An exposed strand presents a binder with backbone groups that need hydrogen-bond partners, while the side chains around it call for a mixture of nonpolar packing and complementary charge. That was the problem posed by a site of strands, loops and helices on a GST N-terminal domain-containing protein from Oceanospirillaceae. The binder was a nanobody.

Target sequence: MKYALYYYDSCPFCQRVLRVLPNVNVPVEKRNVAQHAHFRNEQYAATHRTTVPCLLIEDGDQQQWMFESADIIRYLQTL

Starting nanobody: ELQLVESGGGLVQAGGSLTVSCAASGRTIRLFALAWSRQAPGKERELVAGILGGRLAKYADTVKGRFTISRDNAKNTLYLQMNSLKPEDTAMYYCAATRTGGLLREGDYTYWGQGTQVTVSG

All structures and binding effects described here were computed, and none was measured. Residues were numbered sequentially along each chain, without an antibody numbering scheme. Each step edited the parent sequence, meaning the best nanobody so far, and was judged against it.

## Step 1: R55K and G102L

In the binder's CDR2, Arg55 rested against target Thr78, while Gly102 in CDR3 grazed target Glu68 and Asp71. What R55K and G102L together produced was much weaker predicted binding. No reliable bound arrangement emerged, and the loss could not be assigned to either edit alone.

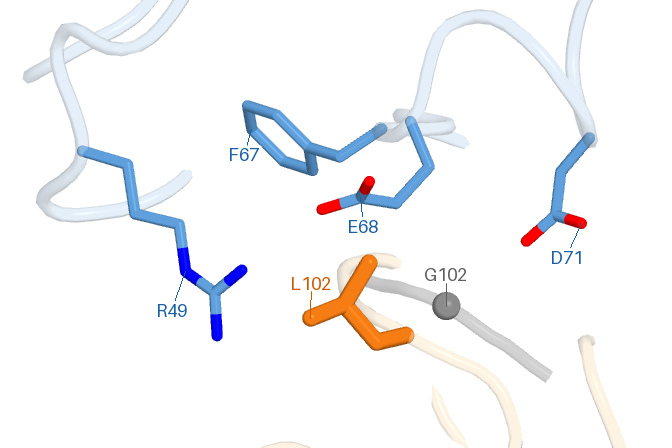
G102L is shown near target Arg49, Phe67, Glu68 and Asp71, with the old residue gray, the new side chain orange and target residues blue. Throughout, dashed lines are the polar contacts of just the one model drawn; the text follows the consensus of the predictions, so the two can differ.

## Step 2: G101L

Gly101 in CDR3 formed a backbone-to-backbone hydrogen bond with Trp65, on a target strand. G101L rendered the binder far less potent at binding the target in the prediction. The complex could not be modelled with confidence. Backbone pairing demands a close approach, which glycine's small size and flexibility may have allowed.

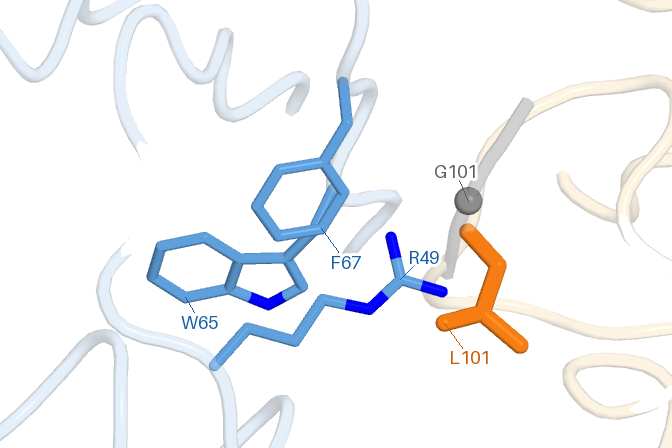
G101L is shown with target Arg49, Trp65 and Phe67.

## Step 3: G101F

G101F put an aromatic residue in place of the same glycine, opposite target Trp65. Our calculations indicated that this strongly disfavored complex formation. Again there was no dependable placement of the binder, suggesting that a flat ring fitted no more easily than a branched chain.

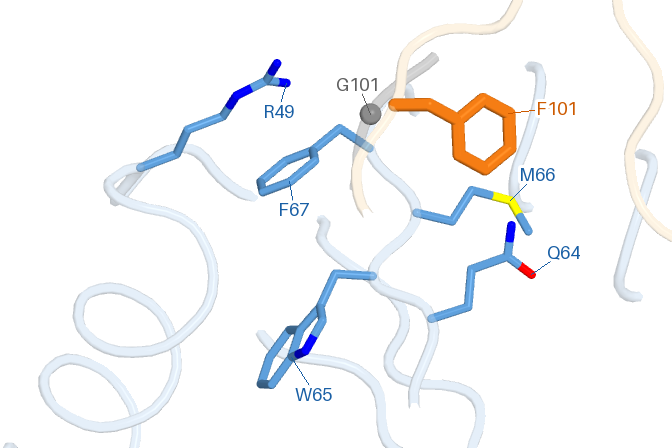
G101F is shown with target Arg49 and Gln64 through Phe67.

## Step 4: A33P and T100V

Ala33 in CDR1 lay at the fringe of target Gln64. Thr100 in CDR3 sat against target Thr47 and Phe67 and made a backbone hydrogen bond to Gln64. What A33P with T100V produced in the model was much weaker binding, with no trustworthy structure of the complex. Proline restricts the backbone and might have distorted CDR1, but this pair alone could not establish that.

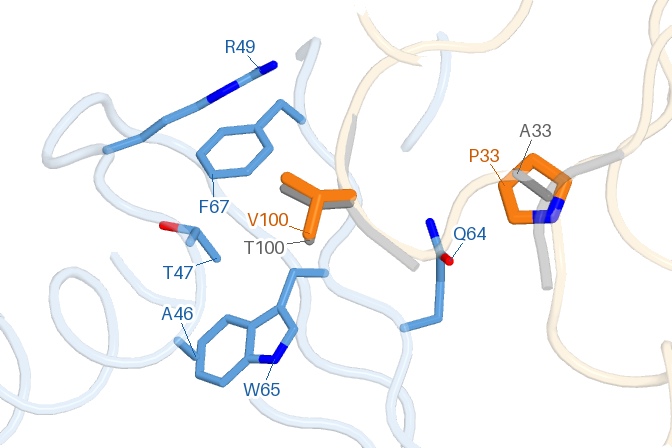
T100V and A33P are shown with target residues including Thr47, Gln64, Trp65 and Phe67.

## Step 5: T100V

T100V alone exchanged a hydroxyl for a methyl group beside target Thr47 and Phe67. The edit was predicted to render the binder more potent at binding the target, and it entered the parent sequence.

Val100 nestled against target Thr47 and Trp65 and kept the backbone hydrogen bond to Gln64. Valine resembles threonine in shape but has no hydroxyl to strip of water, which probably suited the neighboring tryptophan ring. The result also implicated A33P in the previous loss.

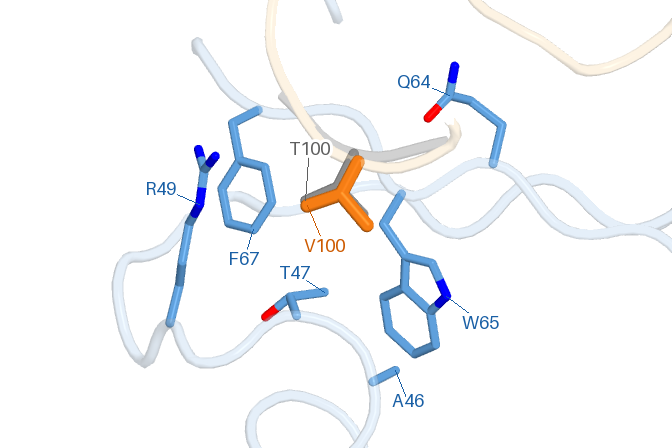
T100V is shown with target Ala46, Thr47, Arg49, Gln64, Trp65 and Phe67.

## Step 6: A33L

A33L enlarged the CDR1 alanine that only brushed target Gln64. Our calculations indicated that it was roughly neutral toward complex formation, and it was not kept. Leu33 gained packing and a backbone hydrogen bond with Gln64, and binder Gly101 paired with the backbone of target Phe67. However, binder Leu52 lost its contact with Gln64, so gains and losses may have cancelled.

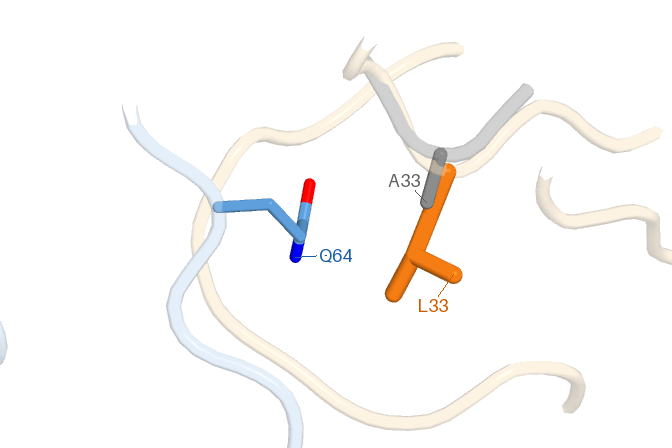
A33L is shown beside target Gln64.

## Step 7: K58H and R99H

Lys58 in CDR2 formed a salt bridge with target Asp71, close to the like charge of target Arg74. Arg99 in CDR3 touched target Gln62 and hydrogen-bonded to the backbones of Gln63 and Trp65. What K58H and R99H produced was weaker computed binding, so both were dropped.

His58 merely skimmed Arg74, and His99 kept only the backbone pairing with Trp65. New backbone hydrogen bonds from binder Gly101 and Leu103 to target Phe67 and Asp71, respectively, did not compensate. Histidine is mostly uncharged at neutral pH, and the missing salt bridge was a plausible cause, although neither edit was tested alone.

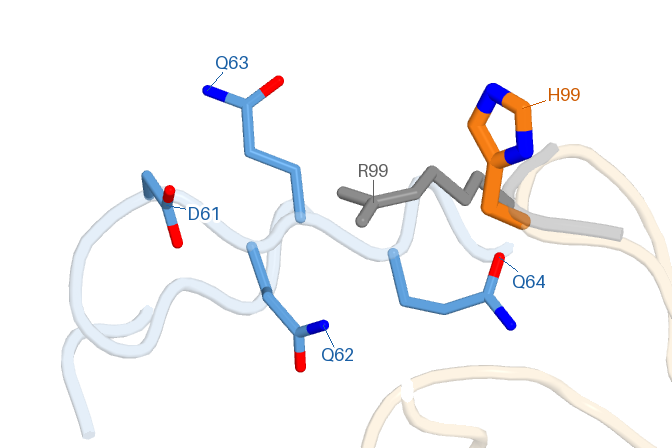
R99H is shown with target Asp61 through Gln64.

## Step 8: G101V

G101V placed a compact, branched residue where glycine paired with target Trp65. It rendered the modelled binder far less potent at binding the target. Val101 paired with the backbones of target Trp65 and Phe67 and touched Met66, but binder Thr98 and Val100 lost their backbone hydrogen bonds to target Gln64. Accommodating the side chain apparently disturbed the rest of the loop, despite the local gains.

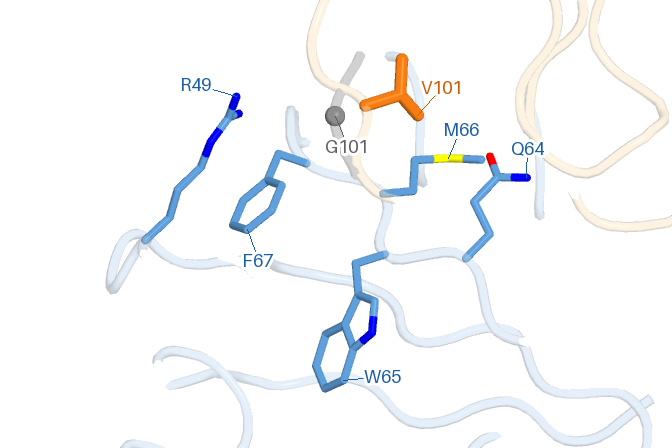
G101V is shown with target Arg49, Gln64, Trp65, Met66 and Phe67.

## Step 9: R99S

R99S removed the long binder side chain that reached target Gln62 and Gln63. Our calculations indicated little effect on complex formation, and the parent sequence stood. Ser99 retained the backbone pairing with target Trp65, while binder Thr28 and Gly101 gained backbone hydrogen bonds to target Gln62 and Phe67, respectively. The arginine thus seemed dispensable, which cast more suspicion on K58H in step 7.

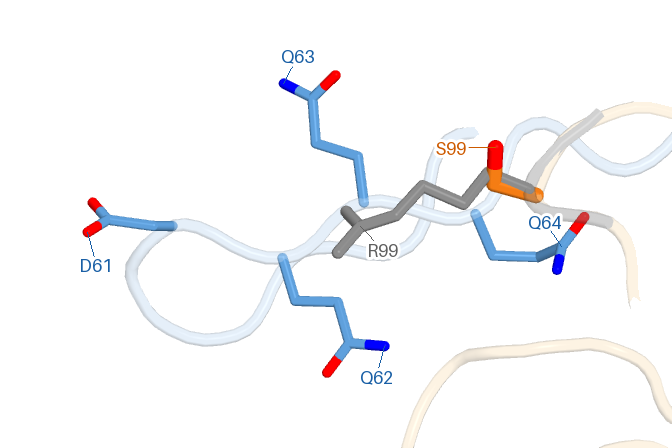
R99S is shown with target Asp61, Gln62, Gln63 and Gln64.

## Step 10: V100D

V100D introduced a carboxylate where the binder's valine met target Thr47 and Trp65. What it produced was much weaker predicted binding. Asp100 kept the same partners, and only the contact between binder Leu31 and target Gln63 disappeared, so the contacts hardly explained so large a loss. A likely cost was the partial removal of water from a charged group with no countercharge as a partner.

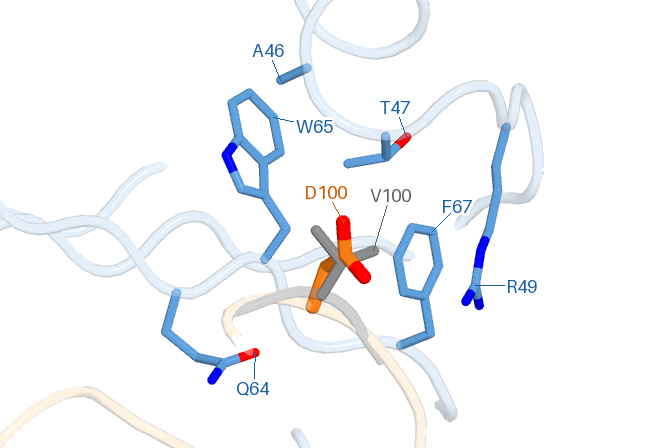
V100D is shown with target residues including Thr47, Arg49 and Trp65.

## Step 11: G101I

G101I substituted isoleucine for the CDR3 glycine facing target Trp65. By calculation, it rendered the binder far less potent at binding the target. No convincing complex was found. Like valine, isoleucine branches next to the backbone, and it presumably crowded or constrained the loop.

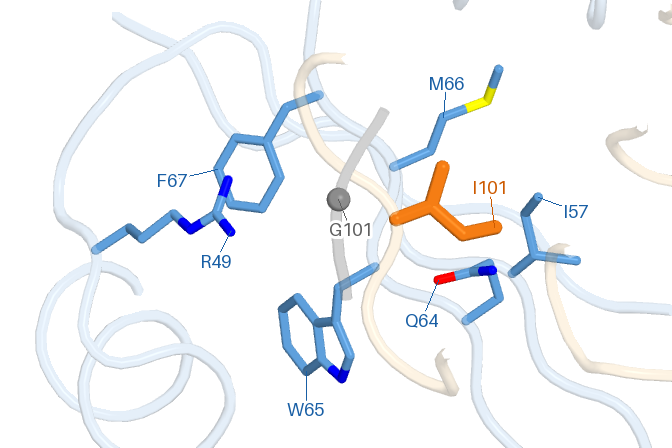
G101I, laid onto the earlier design's pose, is shown with target Arg49, Ile57 and Gln64 through Phe67.

## Step 12: R99L and G102S

Binder Arg99 contacted target Gln62, Gln63 and Trp65, whereas binder Gly102 had no consistent partner. Our calculations indicated that R99L with G102S favored complex formation, and both were carried forward.

Leu99 kept only the backbone pairing with Trp65, and Ser102 settled against target Glu68. Binder Gly101 added a backbone pairing with target Phe67, while Val100 lost its hydrogen bond to target Gln64. The loop may have seated better along the target, but neither edit could be credited separately. The Phe67 pairing had also appeared in variants that brought no gain.

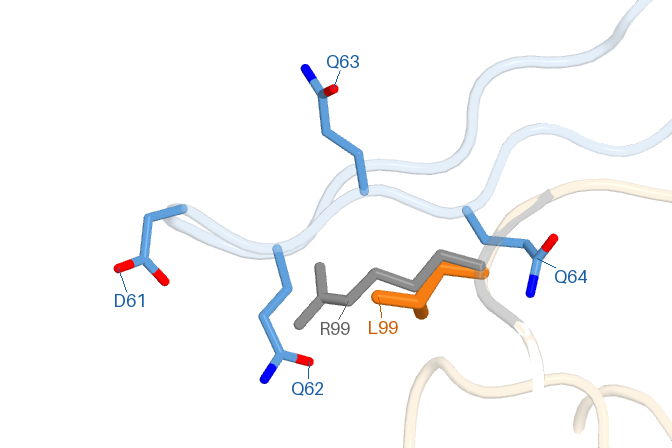
R99L is shown with target Asp61 through Gln64.

## Step 13: L56F

Leu56 in CDR2 lay against Arg74 and Tyr75 on a target helix. What L56F produced was tighter predicted binding, and it joined the parent sequence. Phe56 kept both contacts and also reached target Met66 and Asp71. Its broad ring probably covered the surface between helix and strand more fully, and methionine, tyrosine and arginine are all common packing partners for aromatic rings.

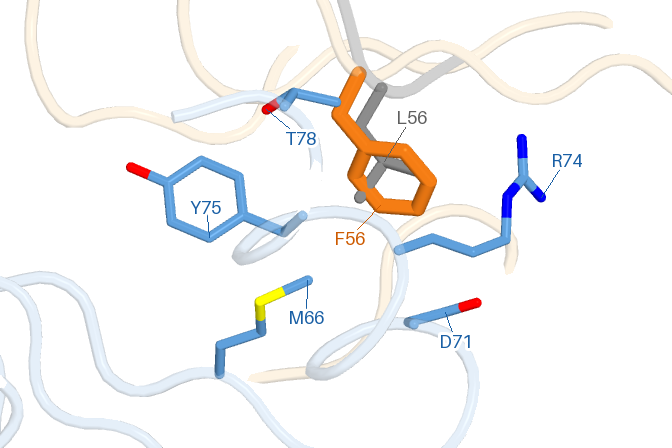
L56F is shown with target Met66, Asp71, Arg74, Tyr75 and Thr78.

## Step 14: G101L

Binder Gly101 now paired with both Trp65 and Phe67 of the target. In this background, G101L rendered the binder far less potent in modelled binding. Leu101 kept both pairings and added a backbone hydrogen bond to target Gln64, but binder Val100 lost its packing against Trp65, and binder Leu31 parted from target Glu58. As with valine, the cost of a side chain seemed to fall elsewhere in the interface.

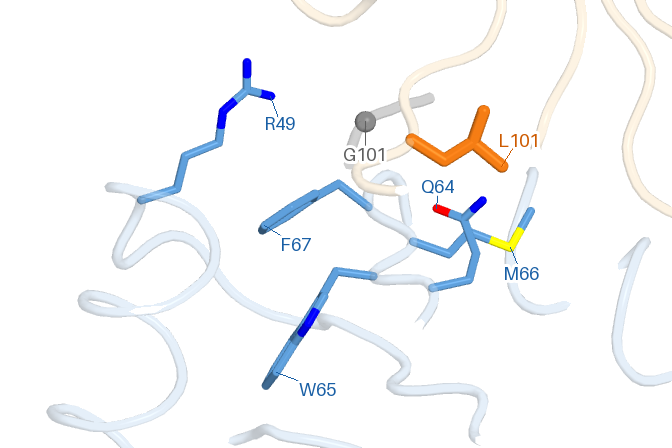
G101L is shown with target Arg49 and Gln64 through Phe67.

## Step 15: R30S

Arg30 in CDR1 formed a salt bridge with target Asp59. Our calculations indicated that R30S was about neutral toward complex formation, and arginine stayed. Ser30 made no lasting contact with the target. The bridge may have been worth little because water competes well for exposed charges.

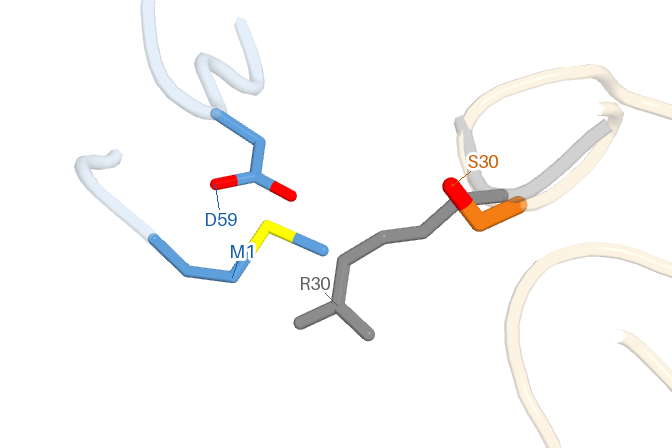
R30S is shown with target Met1 and Asp59.

## Step 16: L31I and L99N

Leu31 in CDR1 touched target Met1, Glu58, Asp59, Gln62 and Gln63, with a backbone hydrogen bond to Gln64. Binder Leu99 paired with target Trp65. What L31I and L99N produced was essentially unaltered predicted binding, and neither was kept.

Ile31 traded packing against target Glu58 and Asp59 for Ile57 and Gln64, and Asn99 preserved the backbone pairing. Binder Arg27 and Val100 gained hydrogen bonds to target Gln62 and Gln64, respectively, while binder Ser102 left target Glu68. These exchanges apparently balanced.

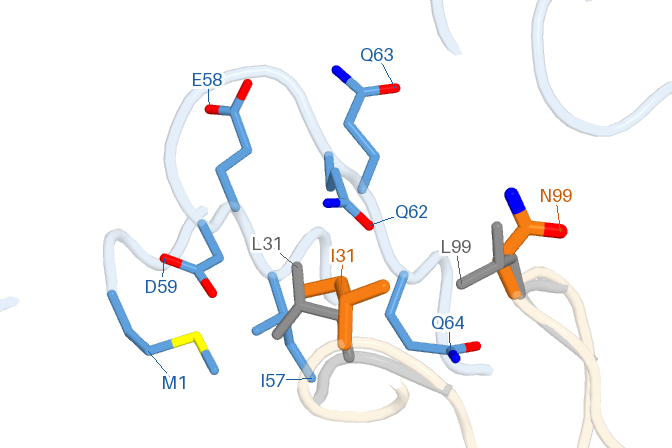
L31I and L99N are shown with target Met1, Ile57 through Asp59, and Gln62 through Gln64.

## The resulting design

The best design came from step 13 and carried L56F, R99L, V100 from the T100V edit, and G102S. It was predicted to bind far better than the starting nanobody, with a confidently modelled interface.

Final nanobody: ELQLVESGGGLVQAGGSLTVSCAASGRTIRLFALAWSRQAPGKERELVAGILGGRFAKYADTVKGRFTISRDNAKNTLYLQMNSLKPEDTAMYYCAATLVGSLLREGDYTYWGQGTQVTVSG

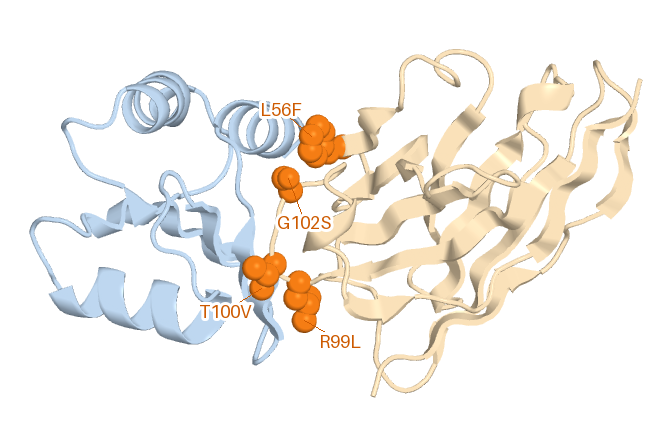
The whole final complex is shown with the target pale blue, the binder pale orange and side chains that differ from the start as orange spheres.

The predictions favored a binder whose CDR3 backbone, at positions 98, 99 and 101, hydrogen-bonded along target Gln64, Trp65 and Phe67. Glycine at binder position 101 was strongly preferred to every replacement tried, all of them bulky and nonpolar. Position 100 favored a compact nonpolar side chain against target Thr47 and Trp65, whereas position 99 tolerated varied chemistry. Serine at 102 was supported only in combination with Leu99.

In CDR2, the predictions favored an aromatic ring at 56 against the target helix, and probably a positive charge at 58 facing target Asp71. In CDR1, a branched nonpolar residue at 31 made broad contact, while the salt bridge from 30 appeared optional. The changes to avoid in the binder, by these predictions, were bulk at 101, negative charge at 100 and, less certainly, proline at 33.